Biochemist: The target is the ribonuclease P protein component from Psychroflexus: MAKQTIYKTERLKSRKAIDRLFSQRQFNKAFPLKLQYEITTNTHHQFAVVVPKRLHKHAVDRNKIKRQIREAFRLQKHELQQKVHFNMMFIYTSPQQLQFEQIFKAVKRHISFLNQLKS

The binder is a nanobody, starting as: QVQLVETGGGLVQPGGSLRLSCAASGFTFSEHNMGWARQVPGKGLEWVSYIADDGATSYQDSVKGRFTISRDNAKSTVYLQMNSLKPEDTAVYYCATVKFLGSYDDVKISWGQGTQVTVSS

How does it sit?

Structural biologist: All structures and outcomes here are computed, not measured. In CDR2, Y50, A52 and A56 gather around target F31, D53 pairs with target K29, and Y50 and S58 hydrogen-bond to the target's T93–Q96 loop, alongside framework W47. CDR3 spans the target's P52–L55 loop and the helix carrying I18 and F22.

Biochemist: What does N33D/L101D/D105Y do?

Structural biologist: N33 grazes target T93, L101 has no stable partner, and D105 hydrogen-bonds to target K53's backbone. The design ranks better and becomes the best design so far. Y105 replaces binder Y104 against target I18 and F22 and bonds to target D19, while binder D106 takes over the backbone bond. Tyrosine probably suits this mixed greasy and polar patch, though its effect isn't isolated.

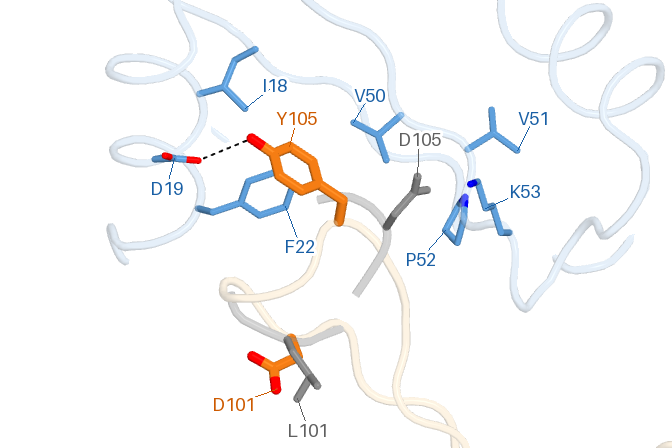
D105Y and L101D, old side chains gray and new orange, with target I18, D19, F22 and K53 in blue. In every panel, a dashed line is a polar contact in that particular model; the text counts only contacts that most of the models share.

Biochemist: From there, D33H/Y50F/S58I/I109Y?

Structural biologist: D33 brushes target T93, Y50 bonds to its backbone, S58 bonds to target S94 and Q96, and I109 rests on target R54. This ranks far worse, with no reliable placement. Removing two hydrogen-bonding hydroxyls is a plausible cause.

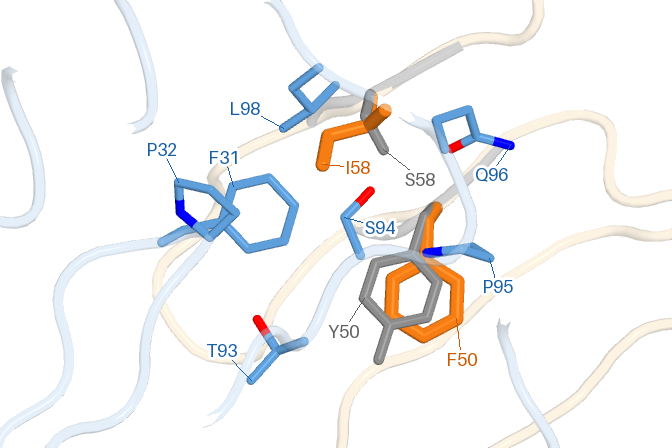
S58I and Y50F overlaid on the earlier pose, near target F31, T93 and S94.

Biochemist: And Y50L/S58G/Y59L?

Structural biologist: Y50 and S58 both lie against target F31, and Y59 skims target Q96. The design is predicted to bind far more weakly. L50 keeps only target P95, and G58 loses both hydrogen bonds. A new bond from L59's backbone to target Q96 apparently cannot compensate.

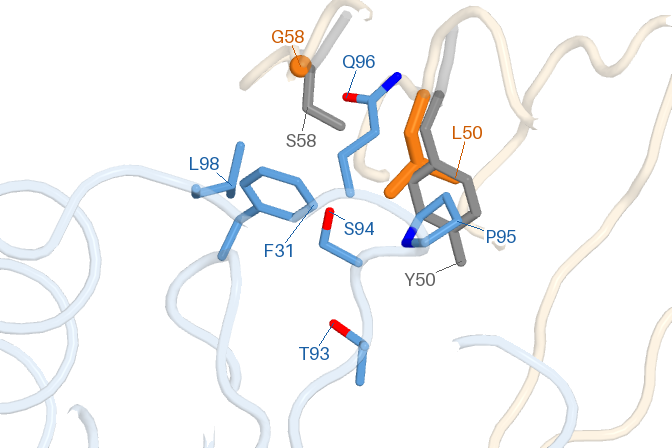
Y50L and S58G beside target F31, P95 and Q96.

Biochemist: How does D33N/G102Y/Y105D fare?

Structural biologist: D33 and G102 lightly touch target T93 and F22 respectively, while Y105 covers target I18 and F22. It ranks worse. Y102 meets target F22 and bonds to target K34 and Q36, and D105 pairs with target R15. Those gains may be worth less than the ring lost at 105.

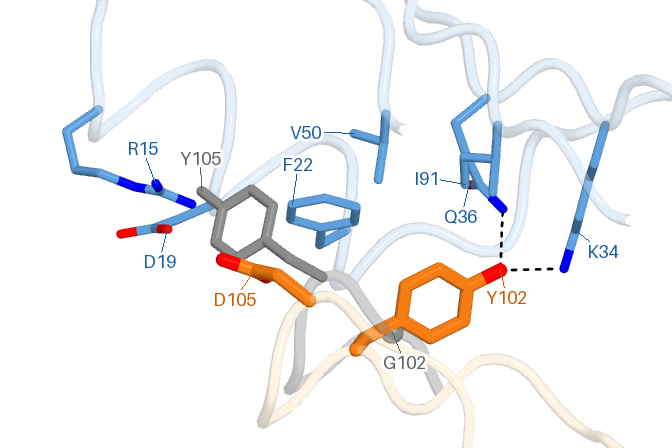
Y105D and G102Y with target R15, F22, K34 and Q36.

Biochemist: What about Y50Q/F100H/V107A?

Structural biologist: Y50 contacts target F31 and P95, F100 target I91, and V107 target P52 and L55. The result ranks far worse and has no dependable pose. All three changes reduce hydrophobic surface, which probably loosens both CDR2 and CDR3.

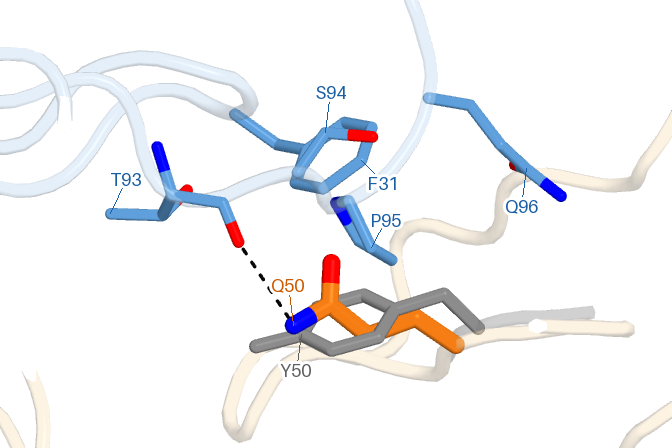
Y50Q near target F31, T93 and P95.

Biochemist: Suppose the changes are D33A/D53Y/S58H?

Structural biologist: D33 borders target T93, D53 forms a salt bridge with target K29, and S58 bonds to target S94 and Q96. This is predicted to bind much more weakly. Its placement is uncertain, but losing the charge pair and crowding the serine's site could both hurt.

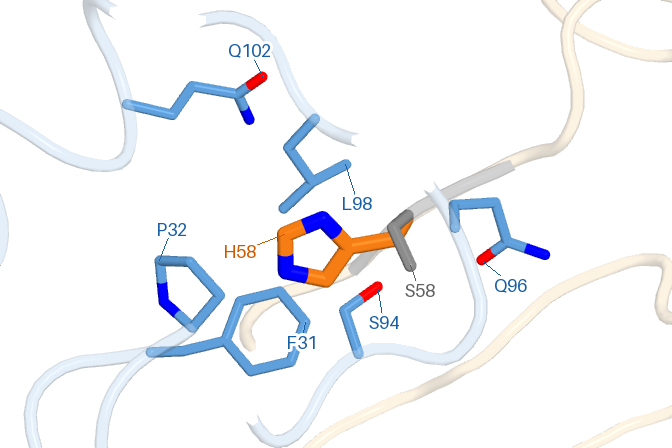
S58H overlaid on the earlier pose, by target F31, S94 and Q96.

Biochemist: And Y50S/D54R/Y105I?

Structural biologist: Y50 lies on target F31 and Y105 on target I18 and F22; D54 has no lasting contact. The design ranks far worse, without a trustworthy pose. Stripping aromatic rings from two separate patches may be too costly.

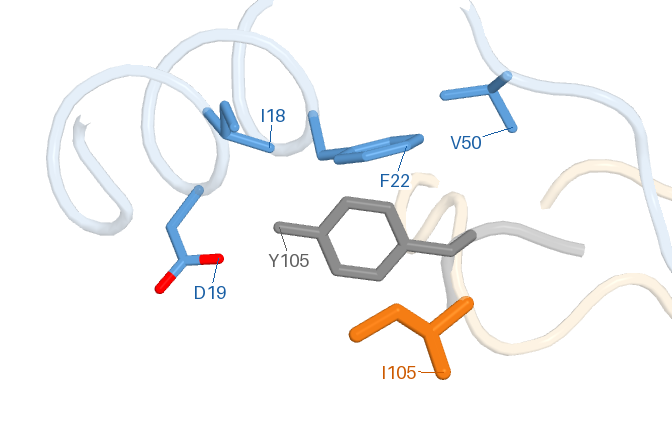
Y105I overlaid on the earlier pose, with target I18, D19 and F22.

Biochemist: What happens with A56G/G102N/D106L/V107L?

Structural biologist: A56 rests on target F31, G102 grazes target F22, D106 bonds to the backbone of target K53 and R54, and V107 contacts target P52 and L55. Predicted to bind more tightly, this becomes the best design so far. L107 adds packing and a backbone bond to target R54. Binder D54 gains a bond to target F31's backbone, and binder Y104 regains target F22. G56 and N102 make only light contact and L106 nothing steady, so the benefit may partly reflect loops resettling.

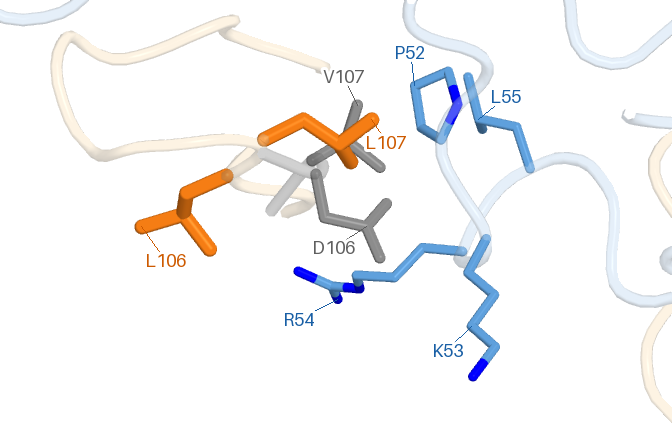
V107L and D106L along target P52, K53, R54 and L55.

Biochemist: On that background, G56T/S58A/Y59L?

Structural biologist: G56 skims target F31, S58 bonds to target S94 and Q96, and Y59 brushes the latter. It ranks far worse. T56 and A58 both lean on target F31, but the serine's bonds disappear, as does binder D54's. Packing seems a poor substitute for them.

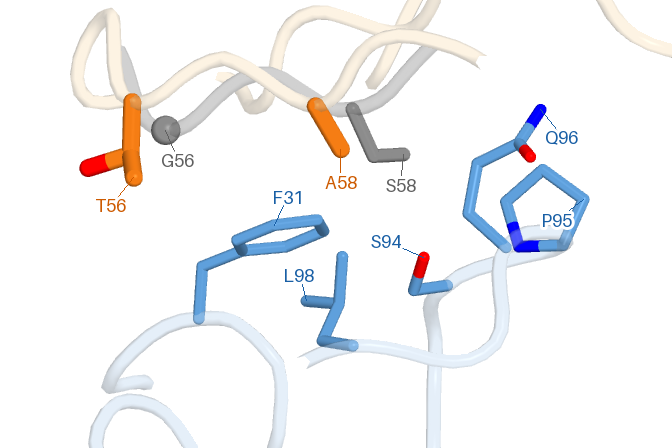
S58A and G56T beside target F31, S94 and Q96.

Biochemist: How about G56P/S58G/Y105D?

Structural biologist: G56 and S58 adjoin target F31, and Y105 sits on target F22. The design is predicted to bind more weakly. P56 now presses on target F31 and binder L106 reaches target F22, but G58 and D105 hardly touch anything. Lost hydrogen bonds at binder 54 and 58 probably contribute.

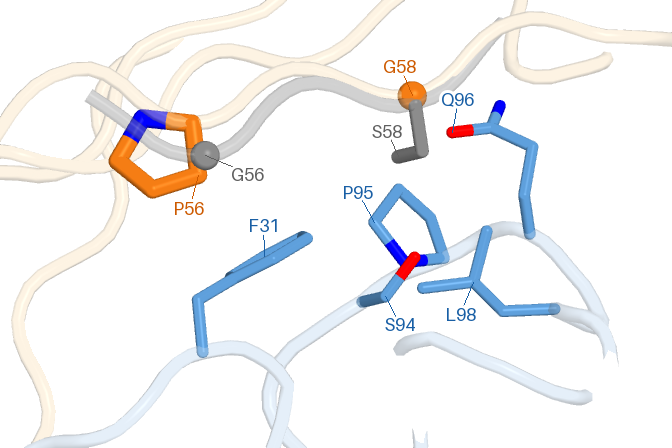
S58G and G56P near target F31, S94 and Q96.

Biochemist: And S58H/F100Y/S103G?

Structural biologist: S58 nestles among target F31, Q96 and L98, F100 among target L55, I91 and T93, and S103 grazes target F22. This ranks far worse, with its placement unresolved. Histidine may be too bulky, and the added hydroxyl may not suit a largely nonpolar site.

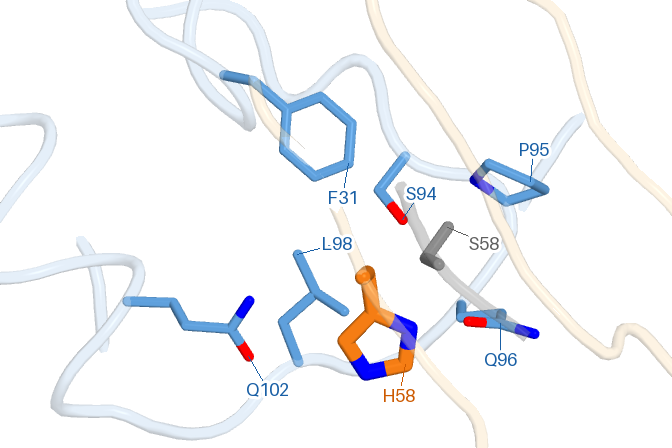
S58H among target F31, S94, Q96 and L98.

Biochemist: What comes of S58K/F100I/Y105F?

Structural biologist: S58 and F100 start from those same contacts, with Y105 on target F22. The variant is predicted to bind far more weakly. No convincing pose emerges; a long lysine in the serine's snug site is one suspect.

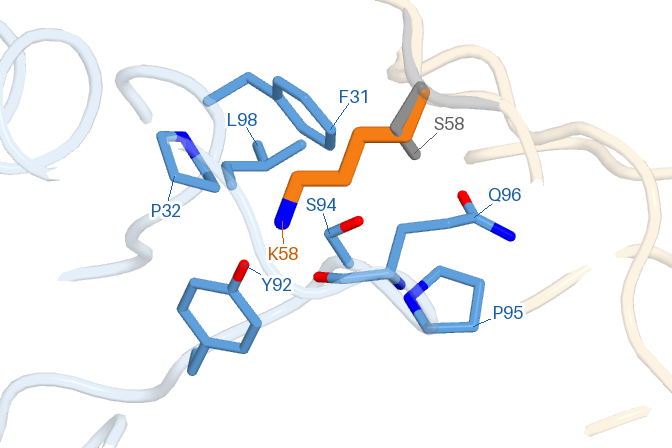
S58K overlaid on the earlier pose, with target F31, S94 and Q96.

Biochemist: What about D54N/Y59I/F100Y?

Structural biologist: D54 bonds to target F31's backbone, Y59 skims target Q96, and F100 contacts target L55, I91 and T93. It ranks much worse. N54 loses the bond, I59 remains peripheral, and Y100 keeps only target T93. That suggests a hydroxyl fits poorly there, though D54N may share the blame.

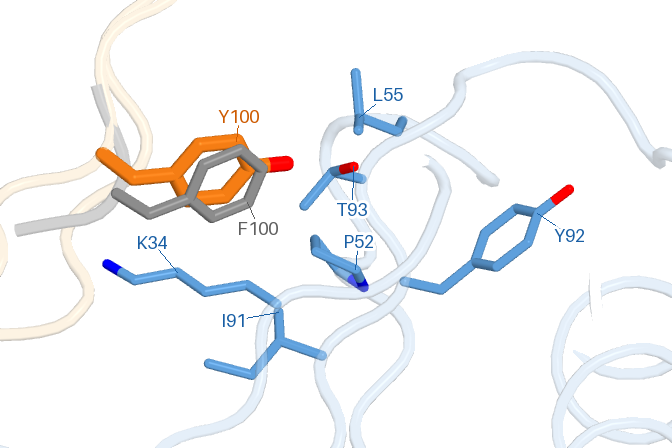
F100Y with target L55, I91 and T93.

Biochemist: And D33I/Y50R/Y104R?

Structural biologist: D33 brushes target T93, Y50 lies across target F31, T93 and P95, and Y104 covers target I18 and F22. The design ranks far worse and cannot be placed reliably. Arginines probably replace these rings poorly, especially against such a basic protein.

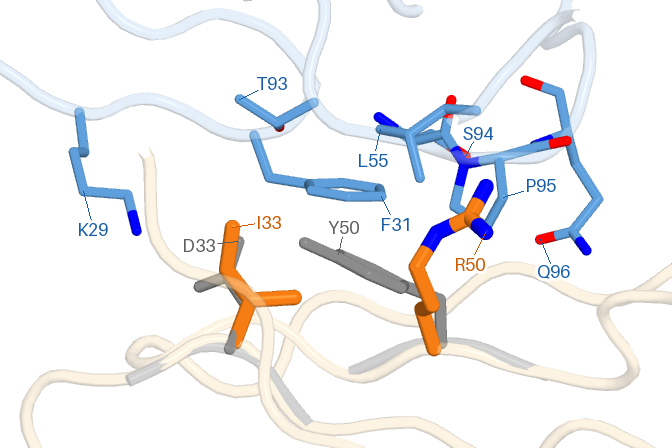
Y50R and D33I overlaid on the earlier pose, near target F31, T93 and P95.

Biochemist: How does A52T/T57G/Y105F do?

Structural biologist: A52 sits against target F31, T57 just reaches it, and Y105 rests on target F22. This is predicted to bind far more weakly, with no clear pose to explain why. Threonine might crowd target F31, or glycine might make CDR2 too flexible.

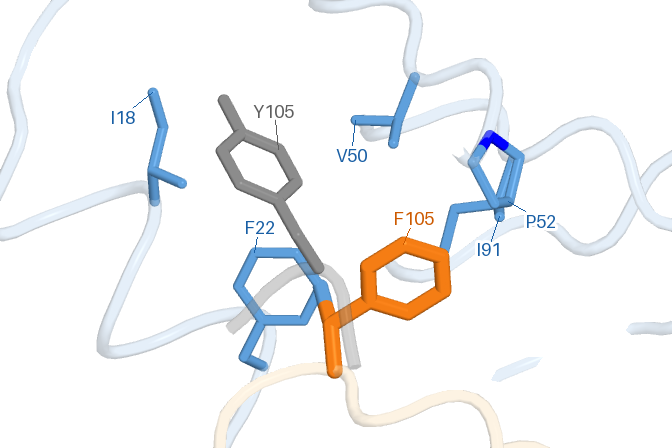
Y105F near target I18, F22 and V50.

Biochemist: Then D33Y/Y104W/L107M?

Structural biologist: D33 grazes target T93, Y104 contacts target I18 and F22, and L107 holds target P52, R54 and L55. The combination ranks far worse. M107 preserves those contacts and Y33 settles against target T93, but W104 only skims target F22. The larger rings may be hard to accommodate.

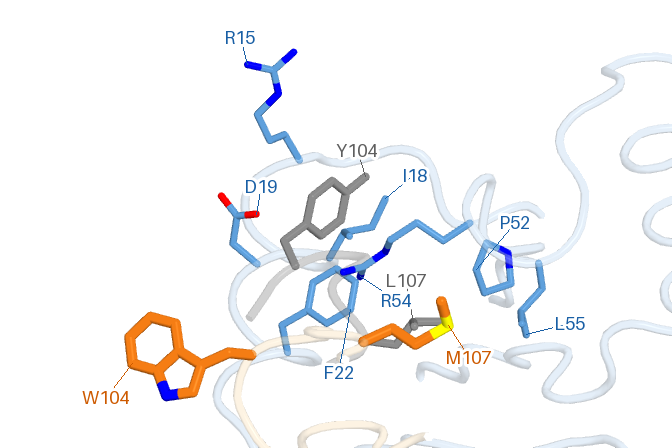
L107M and Y104W with target I18, F22, P52 and R54.

Biochemist: What does F100L/L106D/L107V do?

Structural biologist: F100 contacts target L55, I91 and T93, L106 has no stable partner, and L107 lies along the target's P52–L55 loop. This ranks better and is now the best design so far. L100 keeps just target I91, but D106 again bonds to the backbone of target K53 and R54, and V107 retains its backbone bond. Binder D33 and D53 gain salt bridges with target K34, and binder N102 bonds to target F22's backbone as binder Y104 withdraws. The polar gains plausibly outweigh the lost packing.

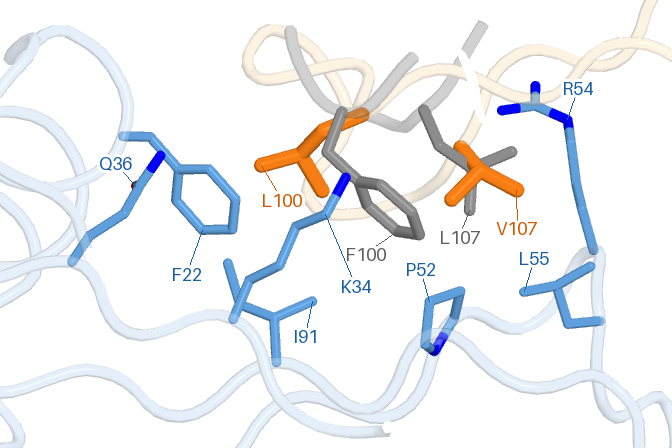
L107V and F100L with target K34, P52, R54, L55 and I91.

Biochemist: From there, G56A/L100F/N102Y/Y105D?

Structural biologist: G56 brushes target F31, L100 touches target I91, N102 bonds to target F22, and Y105 engages target I18, D19 and F22. The design is predicted to bind far more weakly. A56 and F100 add packing and Y102 meets target R25, but D105 makes only glancing contacts. Both salt bridges to target K34 vanish, as does binder D54's bond. These losses seem to outweigh even binder Y104's return to the helix and a new bridge from binder D106 to target R54.

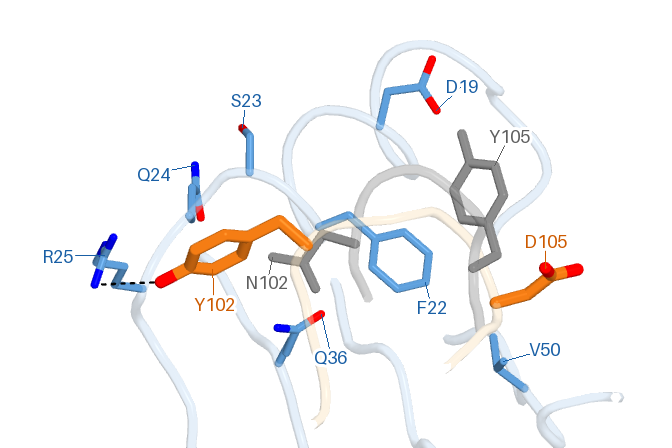
Y105D and N102Y near target D19, F22 and R25.

Biochemist: And D33E/A52S/Y104S?

Structural biologist: D33 pairs with target K34, A52 rests on target F31, and Y104 has no lasting contact. It ranks worse. S52 keeps its contact and S104 stays free, but neither E33 nor binder D53 bridges to target K34. Glutamate's extra length may upset that shared arrangement.

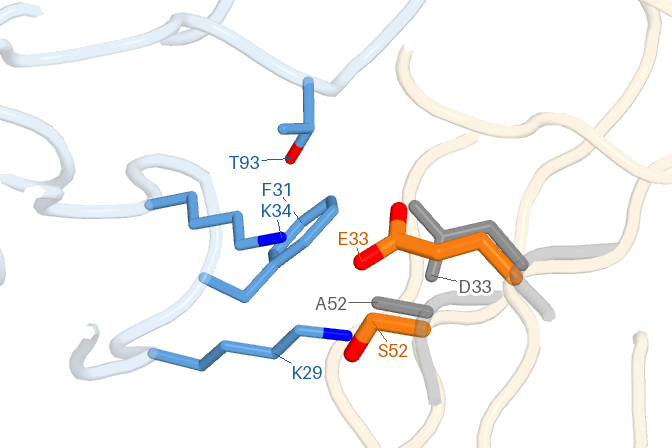
D33E and A52S with target K29, F31, K34 and T93.

Biochemist: Which design is best overall?

Structural biologist: The one reached through F100L/L106D/L107V. It ranks far better than the start, has a confidently predicted interface, and carries the net changes N33D/A56G/F100L/L101D/G102N/D105Y: QVQLVETGGGLVQPGGSLRLSCAASGFTFSEHDMGWARQVPGKGLEWVSYIADDGGTSYQDSVKGRFTISRDNAKSTVYLQMNSLKPEDTAVYYCATVKLDNSYYDVKISWGQGTQVTVSS

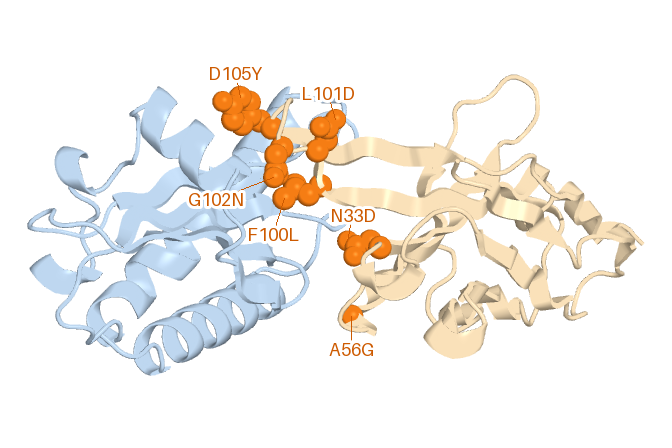
The final complex, target pale blue and binder pale orange, with side chains that differ from the start as orange spheres.

Biochemist: So what does this target want from a binder?

Structural biologist: Changes always come in groups, so individual preferences are inferred. Around target F31 and the T93–Q96 loop, the predictions favor binder Y50 and S58, a ring and a small side chain, each with a bonding hydroxyl. Every design replacing either ranks worse. Small residues at binder 52 and 56 complete that patch.

They also favor aspartates at binder 33 and 53 facing the target's lysines, and at 54 and 106 for bonds to its backbone. In CDR3, they favor Y105 on the target helix, N102 bonding beside it, and nonpolar residues at 100 and 107, leucine and valine in the best combination.

They argue against bulk at binder 58, polar rings at 100, losing the tyrosine at 50 or 105, and giving up CDR2's hydrogen bonds or the bridges to target K34 for extra packing.